Q: The target is a Panacea domain-containing protein from Staphylococcaceae, possibly just one domain of it.

Target sequence: MAKAELIAKYLIKRAREYNISDVSPLKLQKLLYLAYEEFVKVHRRPLFNGDFEVWRHGPVVRNIYDEYKVFGSEVISLDTSVKESELTKDTKEIVNKVINEHGHKSAWDLVDETHRKDGPWYIKMERGESIIEFDDIKKVVEK

Starting minibinder sequence: GLSGLSPEERYRVRERRLRRAFRRFKRALRRYKRAKPGKRKKAKKAYKKAEKALLKATKAYLKAEKAYPKKLGRPLSPSNEMKKFFKQGDN

Predicted structure:
Amino acid sequence: MAKAELIAKYLIKRAREYNISDVSPLKLQKLLYLAYEEFVKVHRRPLFNGDFEVWRHGPVVRNIYDEYKVFGSEVISLDTSVKESELTKDTKEIVNKVINEHGHKSAWDLVDETHRKDGPWYIKMERGESIIEFDDIKKVVEK
Amino acid sequence: GLSGLSPEERYRVRERRLRRAFRRFKRALRRYKRAKPGKRKKAKKAYKKAEKALLKATKAYLKAEKAYPKKLGRPLSPSNEMKKFFKQGDN
């Protein structure tokens, strides 16, 4: 199971290859969440170890936030070289699917998608709970 | 040296170093993207050096962010300057 850091780098790399030039820290978090959600929907297991936190603008992986917060609202301009052999075929396929389907959307459009009433973020926010775990996502995508 | 500084002062040094490394990285990247062919190799070398320095400063800052509240036995918030710096990308 790949670490979230590697998947985030792959997301940035693949987005650039799709000529998506606006991947900020906020947009990265939303794409990472949508990739995780889609992976659970398709494969019924976690995309990576770790949970999402419930933040005002949607789900957040804390260590990914910390790594990229220096960019603020700016586009992440770090070199994202990653050996694709370090990622499974399943992971790469889901990331590519999510970028193809969602990568053209603005960060704020993606925030709105993570805020949907039947989604895990909304459910947790309504309950005053701060963490979205794999099982929370699995329950939603199984419906 | 950091040997004469309190844990909080050492943490604030790490904040300043990170902000400086980021500004230098952004300048070096702009210079590289604008470099004329005769200066492009030198500009690329400077940009990659600044990128390495930024990554190092980020790791040091994050390590300090975890370690110093524990050493102090109390929470340690970012400085006002650092809060402004991060708020460019409010989540």
């Amino acid at each position: 199971m790949a670490k979230a850091e590697l998947i985030a780098k792959y997301l940035i790399k693949r987005a650039r290859e799709y000529n998506i030039s606006d991947v900020s820290p906020l947009k990265l978090q939303k794409l990472l969440y949508l990739a995780y959600e889609e992976f659970v929907k398709v494969h019924r297991r976690p995309l990576f170890n770790g949970d999402f936190e419930v933040w005002r603008h949607g789900p957040v992986v804390r260590n990914i936030y910390d790594e990229y917060k220096v960019f603020g609202s700016e586009v992440i301009s770090l070199d994202t070289s990653v050996k694709e052999s370090e990622l499974t075929k399943d992971t790469k396929e889901i990331v590519n699917k999510v970028i193809n389907e969602h990568g053209h959307k603005s960060a704020w459009d993606l925030v709105d998608e993570t805020h949907r009433k039947d989604g895990p973020w909304y459910i947790k926010m309504e309950r005053g709970e701060s963490i979205i775990e794999f099982d929370d996502i699995k329950k939603v995508v199984e419906k | 040296g950091l040997s004469g500084l309190s844990p909080e002062e050492r943490y604030r040094v790490r904040e300043r170093r990170l902000r400086r490394a980021f500004r230098r990285f952004k300048r070096a990247l702009r210079r590289y993207k604008r470099a004329k062919p005769g200066k492009r190799k030198k500009a690329k070398k400077a940009y990659k050096k600044a990128e390495k320095a930024l990554l190092k400063a980020t790791k040091a800052y994050l390590k300090a962010e975890k370690a110093y509240p524990k050493k102090l036995g109390r929470p340690l918030s970012p400085s006002n300057e650092m809060k402004k710096f991060f708020k460019q990308g409010d989540n």

How does the binder sit?

A: Its first helix lays Leu18, Phe22 and Phe25 against the target's Val70 and Phe71. Its second runs past the target's Asp66, Lys69, Leu78 and Asp79, while its third helix and tail reach Val70, Ser73 and the Trp55 loop. All structures and binding outcomes here are computed, not measured.

Q: In the first trial, suppose the binder takes glutamate 51 to leucine and aspartate 90 to asparagine. Glu51 rests on the target's Leu78 and hydrogen-bonds to the Asp79 backbone, despite their like charges. Asp90 pairs with the target's Arg56. What happens?

A: Binding would probably weaken sharply, and no reliable pose emerges. Leucine cannot make that hydrogen bond and asparagine lacks the charge, so either could be responsible.

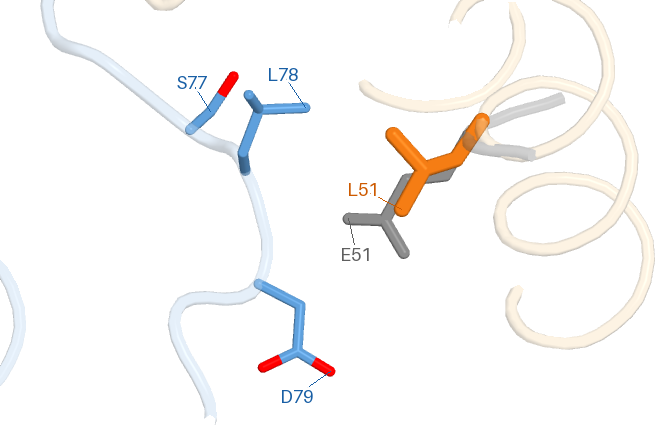
Glutamate 51 to leucine near the target's Ser77, Leu78 and Asp79, with the old side chain gray, the new one orange and target residues blue. Only one of the repeated predictions is pictured each time, with dashes for its possible hydrogen bonds; the text goes by what most predictions agree on, which may be fewer bonds.

Q: Does glutamate 51 to aspartate, alone at that Leu78 and Asp79 contact, help or hurt?

A: It is predicted to hurt badly, leaving the pose uncertain. The charge is unchanged, so length probably matters: aspartate may not reach the target's backbone.

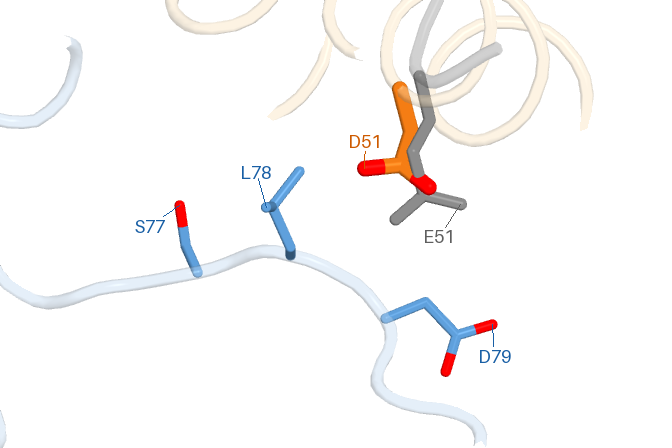
Glutamate 51 to aspartate beside the target's Ser77, Leu78 and Asp79.

Q: Binder Phe22 lies against the target's Val70 and Phe71. Is phenylalanine 22 to arginine enhancing, neutral or detrimental?

A: Strongly detrimental in the prediction, with no dependable placement. A charged group likely suits this greasy patch poorly.

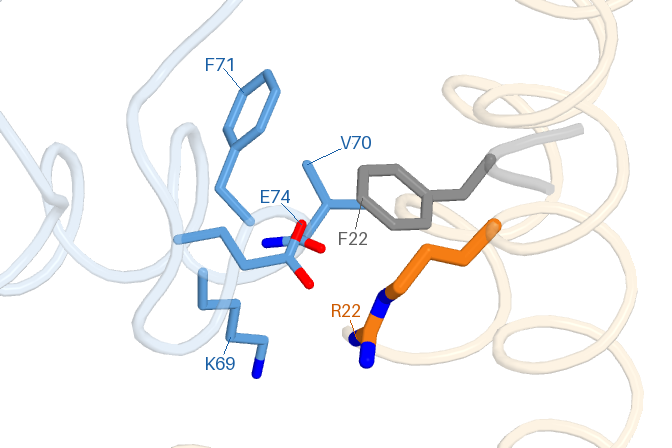
Phenylalanine 22 to arginine near the target's Lys69, Val70, Phe71 and Glu74.

Q: Binder Glu65 forms a salt bridge with the target's Lys69 but sits near its acidic Asp66. Good or bad: glutamate 65 to methionine?

A: Very bad for predicted binding, and the pose is unresolved. The salt bridge seems to be worth more than relief from the repulsion.

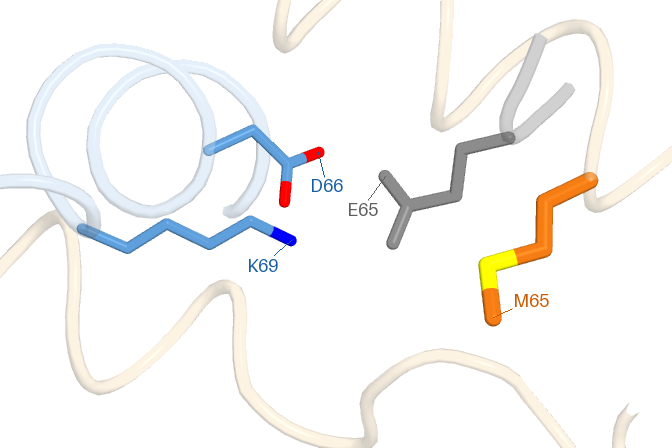
Glutamate 65 to methionine by the target's Asp66 and Lys69.

Q: The binder's last residue touches the target's Trp55 and Tyr65. Suppose we make asparagine 91 to arginine?

A: Probably little change, so the starting design remains the current lead. Arginine keeps Trp55 but leaves Tyr65, while binder Phe86 picks up Val70. A chain end may adapt easily.

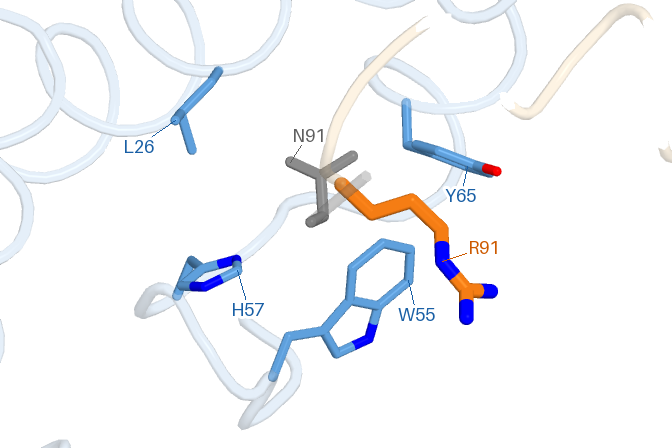
Asparagine 91 to arginine among the target's Leu26, Trp55, His57 and Tyr65.

Q: Binder Phe22 and Phe85 both contact the target's Val70. Does phenylalanine 22 to histidine with phenylalanine 85 to tryptophan help or hurt?

A: The pair is expected to hurt greatly, and no pose is trustworthy. Histidine may be too polar for the patch, though this trial cannot separate the substitutions.

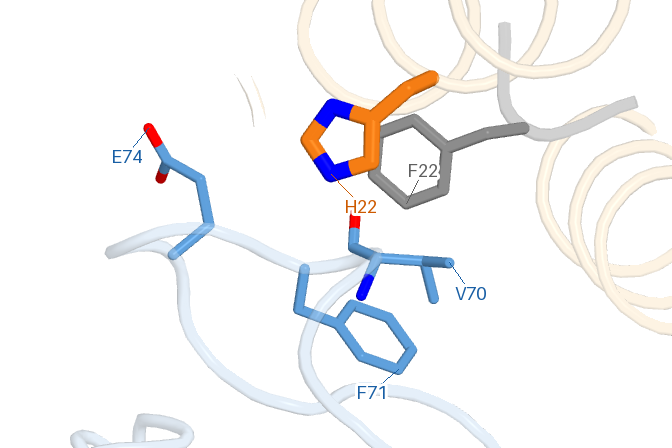
Phenylalanine 22 to histidine near the target's Val70, Phe71 and Glu74.

Q: How would you classify phenylalanine 22 to tyrosine, on that same patch, with glutamate 51 to glycine, at the target's Leu78 and Asp79?

A: Highly detrimental, by prediction, without a settled pose. Glycine removes the side chain that bonds to the target and can loosen a helix, so tyrosine's own effect is unknown.

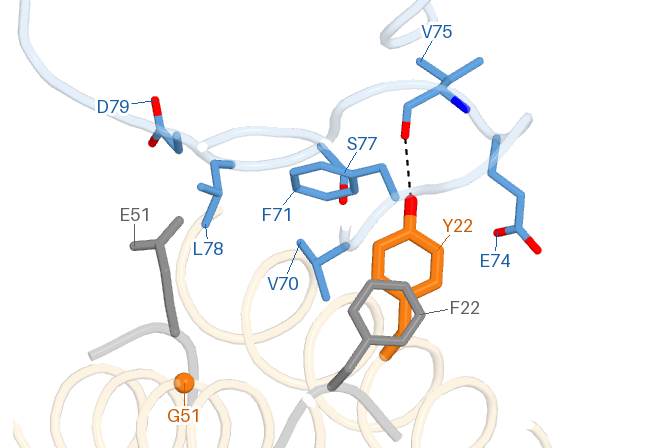
Phenylalanine 22 to tyrosine and glutamate 51 to glycine, with the target's Val70, Phe71, Glu74, Ser77, Leu78 and Asp79.

Q: The backbone of binder Gln88 hydrogen-bonds to the target's Ser73. Good or bad: glutamine 88 to leucine?

A: Bad for modelled binding, though less severely than the earlier losses, and the placement is doubtful. Leucine has the same backbone, so the contacts do not explain it.

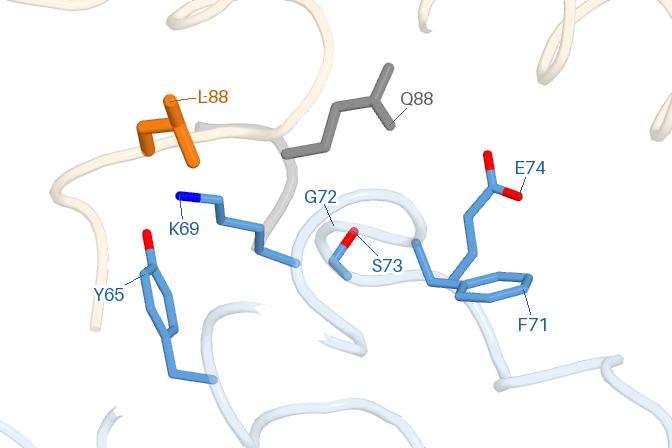
Glutamine 88 to leucine near the target's Tyr65, Lys69 and Ser73.

Q: Suppose the binder takes phenylalanine 22 to methionine, over the target's Val70 and Phe71, and lysine 26 to proline, where lysine pairs with the target's Glu74?

A: Binding would probably fall steeply, with no credible pose. Proline removes the salt bridge and may kink the helix, while methionine gives up the flat ring. Either could matter.

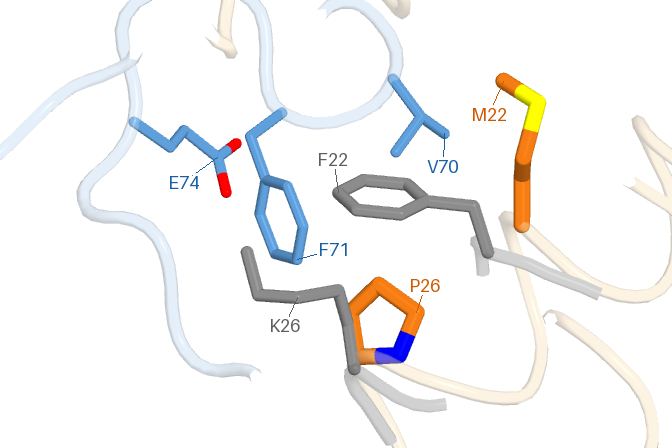
Phenylalanine 22 to methionine and lysine 26 to proline, by the target's Val70, Phe71 and Glu74.

Q: Does phenylalanine 85 to tryptophan, at the target's Val70, help or hurt alongside glutamine 88 to tyrosine, at its Ser73?

A: It is predicted to help, and this becomes the current lead. Trp85 still covers Val70 and adds a hydrogen bond to its backbone, which phenylalanine's ring cannot donate. Tyr88 trades Ser73 for the target's Tyr65, and binder Phe86 gains Val70. The credit cannot be divided.

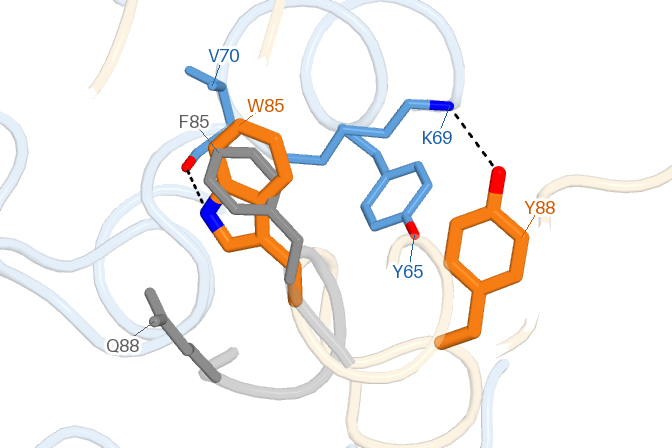
Glutamine 88 to tyrosine and phenylalanine 85 to tryptophan, with the target's Tyr65, Lys69 and Val70.

Q: On that lead, classify glutamate 51 to aspartate, at the target's Leu78 and Asp79, with tyrosine 88 to alanine, at its Tyr65.

A: Severely detrimental as computed, with no firm pose. Aspartate was already costly alone, so the cost of losing the ring is unclear.

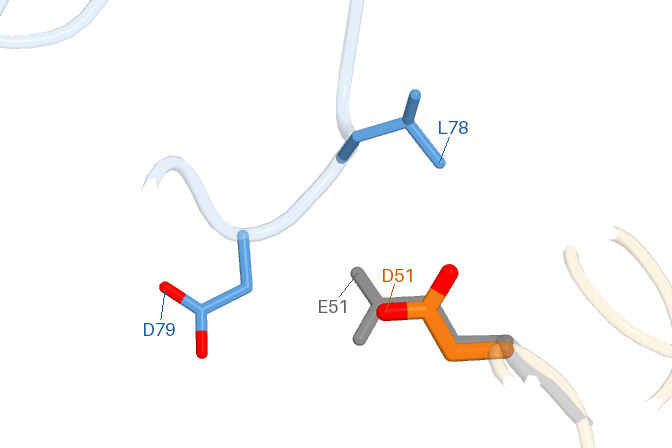
Glutamate 51 to aspartate beside the target's Leu78 and Asp79.

Q: Binder Thr58 only grazes the target's Asp66 and Glu67. Good or bad: threonine 58 to methionine?

A: Good for predicted binding, and it joins the current lead. Methionine reaches the target's Val70, probably extending the nonpolar contact. It also favors a helix more than threonine does.

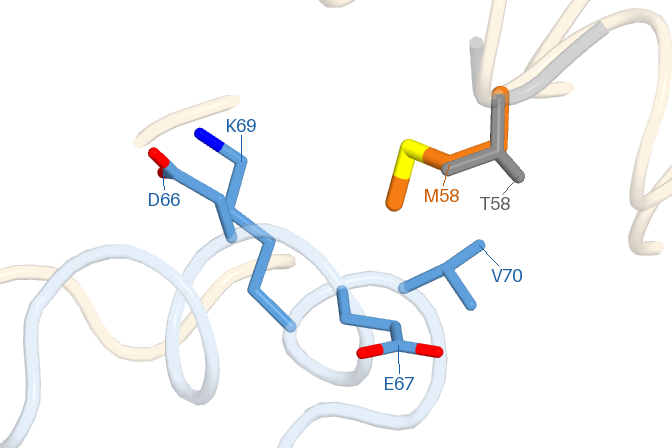
Threonine 58 to methionine near the target's Asp66, Glu67, Lys69 and Val70.

Q: Binder Tyr47 brushes the target's Ser77 and Asp79, and binder Lys84 has no lasting contact. Suppose we make tyrosine 47 to arginine and lysine 84 to tyrosine?

A: Binding would likely weaken a great deal, and the pose becomes unreliable. Such sparse contacts offer no explanation.

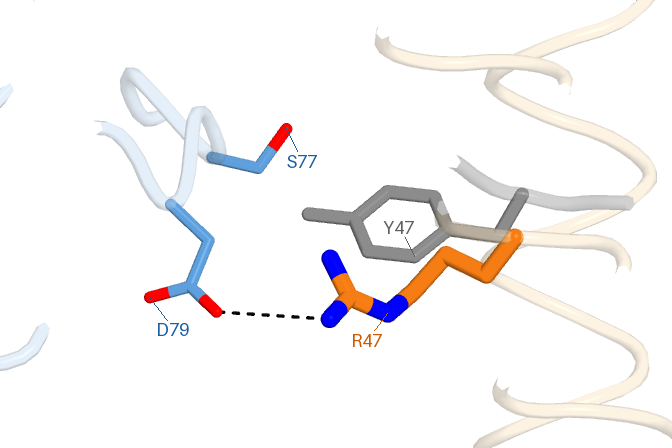
Tyrosine 47 to arginine by the target's Ser77 and Asp79.

Q: Binder Phe25 leans on the target's Phe71, Met58 on its Val70, and Asp90 pairs with its Arg56. Does combining phenylalanine 25 to tyrosine, methionine 58 to leucine and aspartate 90 to glutamate help or hurt?

A: It helps in the prediction, and all three enter the current lead. Tyr25 keeps Phe71 and hydrogen-bonds to Ser77's side chain and backbone. Leu58 lies against Glu67, and Glu90 exchanges the salt bridge for a backbone hydrogen bond with His57. The added hydroxyl is a plausible contributor, but no substitution is isolated.

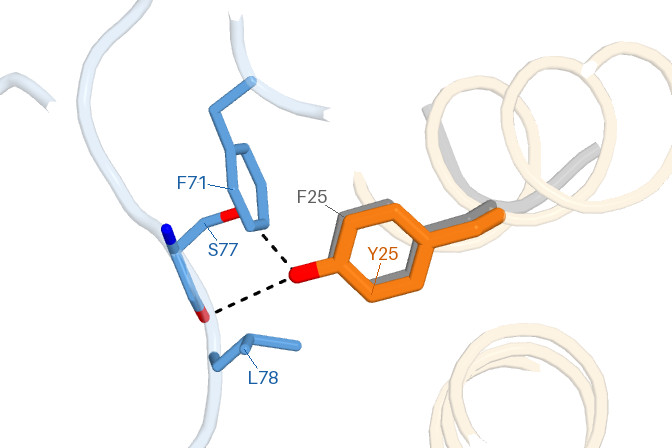
Phenylalanine 25 to tyrosine with the target's Phe71, Ser77 and Leu78.

Q: How would you classify lysine 84 to tyrosine alone, where the binder has no lasting contact?

A: Very detrimental to predicted affinity. The pose shifts, and Tyr84 just skims the target's Tyr65. Binder Trp85 abandons Val70 for the target's Pro25 and Tyr65, while Phe86 leaves Lys69 and meets His57. The new ring apparently pulls the third helix out of place.

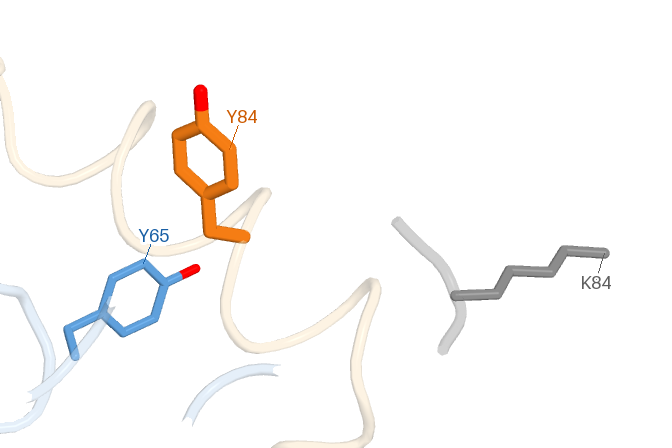
Lysine 84 to tyrosine near the target's Tyr65.

Q: Binder Glu65 pairs with the target's Lys69, while binder Lys66 has no regular partner. Good or bad: glutamate 65 to tyrosine with lysine 66 to tyrosine?

A: Very bad, the prediction says, and no convincing pose results. Losing the salt bridge is a likely cause, though both substitutions could contribute.

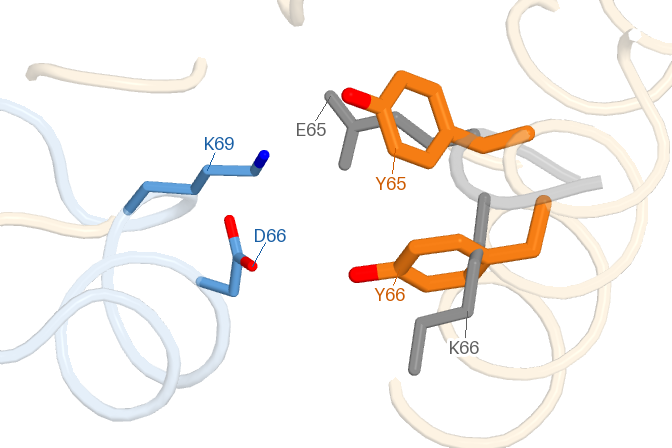
Lysine 66 to tyrosine and glutamate 65 to tyrosine, by the target's Asp66 and Lys69.

Q: Suppose glutamate 65 to tyrosine comes alone, at that Lys69 contact?

A: Binding would probably drop sharply, again with an uncertain pose. Methionine and tyrosine both fare poorly, suggesting that this position needs its negative charge.

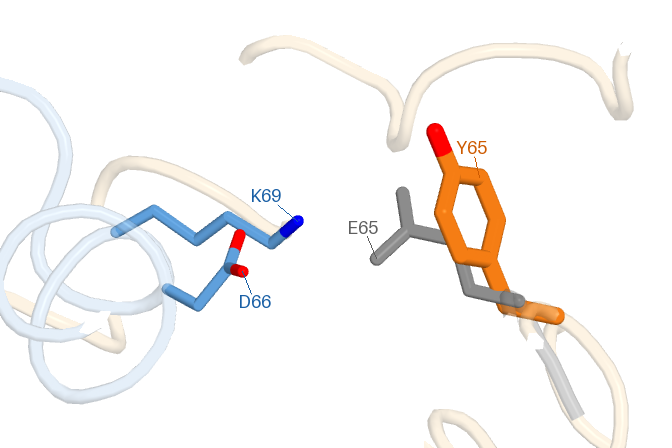
Glutamate 65 to tyrosine beside the target's Asp66 and Lys69.

Q: Which design is best overall?

A: The lead carrying Tyr25, Leu58, Trp85, Tyr88 and Glu90. It is predicted to bind far better than the start, with a confidently modelled interface.

Final sequence: GLSGLSPEERYRVRERRLRRAFRRYKRALRRYKRAKPGKRKKAKKAYKKAEKALLKALKAYLKAEKAYPKKLGRPLSPSNEMKKWFKYGEN

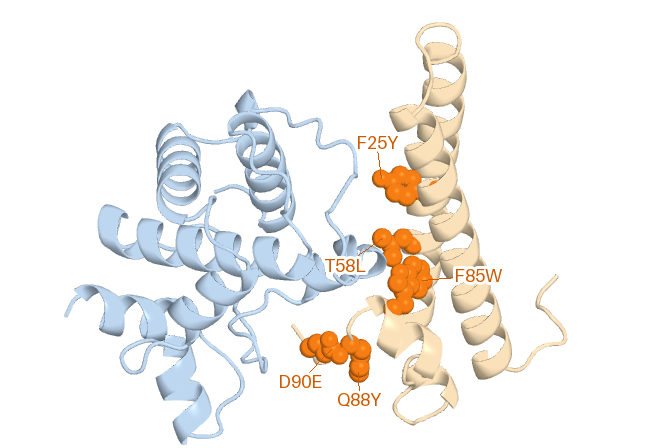
The final complex, with the target pale blue, the binder pale orange and side chains that differ from the start as orange spheres.

Q: What does this target want from a binder?

A: The predictions favor nonpolar cover for the target's Val70 and Phe71, supplied by binder Leu18, Phe22, Tyr25, Trp85 and Phe86. Tyr25 and Trp85 also offer hydrogen bonds, although each arrived with other substitutions. Methionine at binder position 58 does better than threonine, and leucine serves there in the best design. Tyr88 is less certain, as its contact does not persist in the final model.

Around that core, they favor glutamate at binder position 51 for the target's Asp79 backbone and at 65 for its Lys69, despite nearby like charges. Binder Lys26 and Lys48 keep salt bridges to the target's Glu74 and Asp79. On the binder, the predictions argue against shortening Glu51, neutralizing Glu65, or placing arginine at 22, tyrosine at 84 or leucine at 88.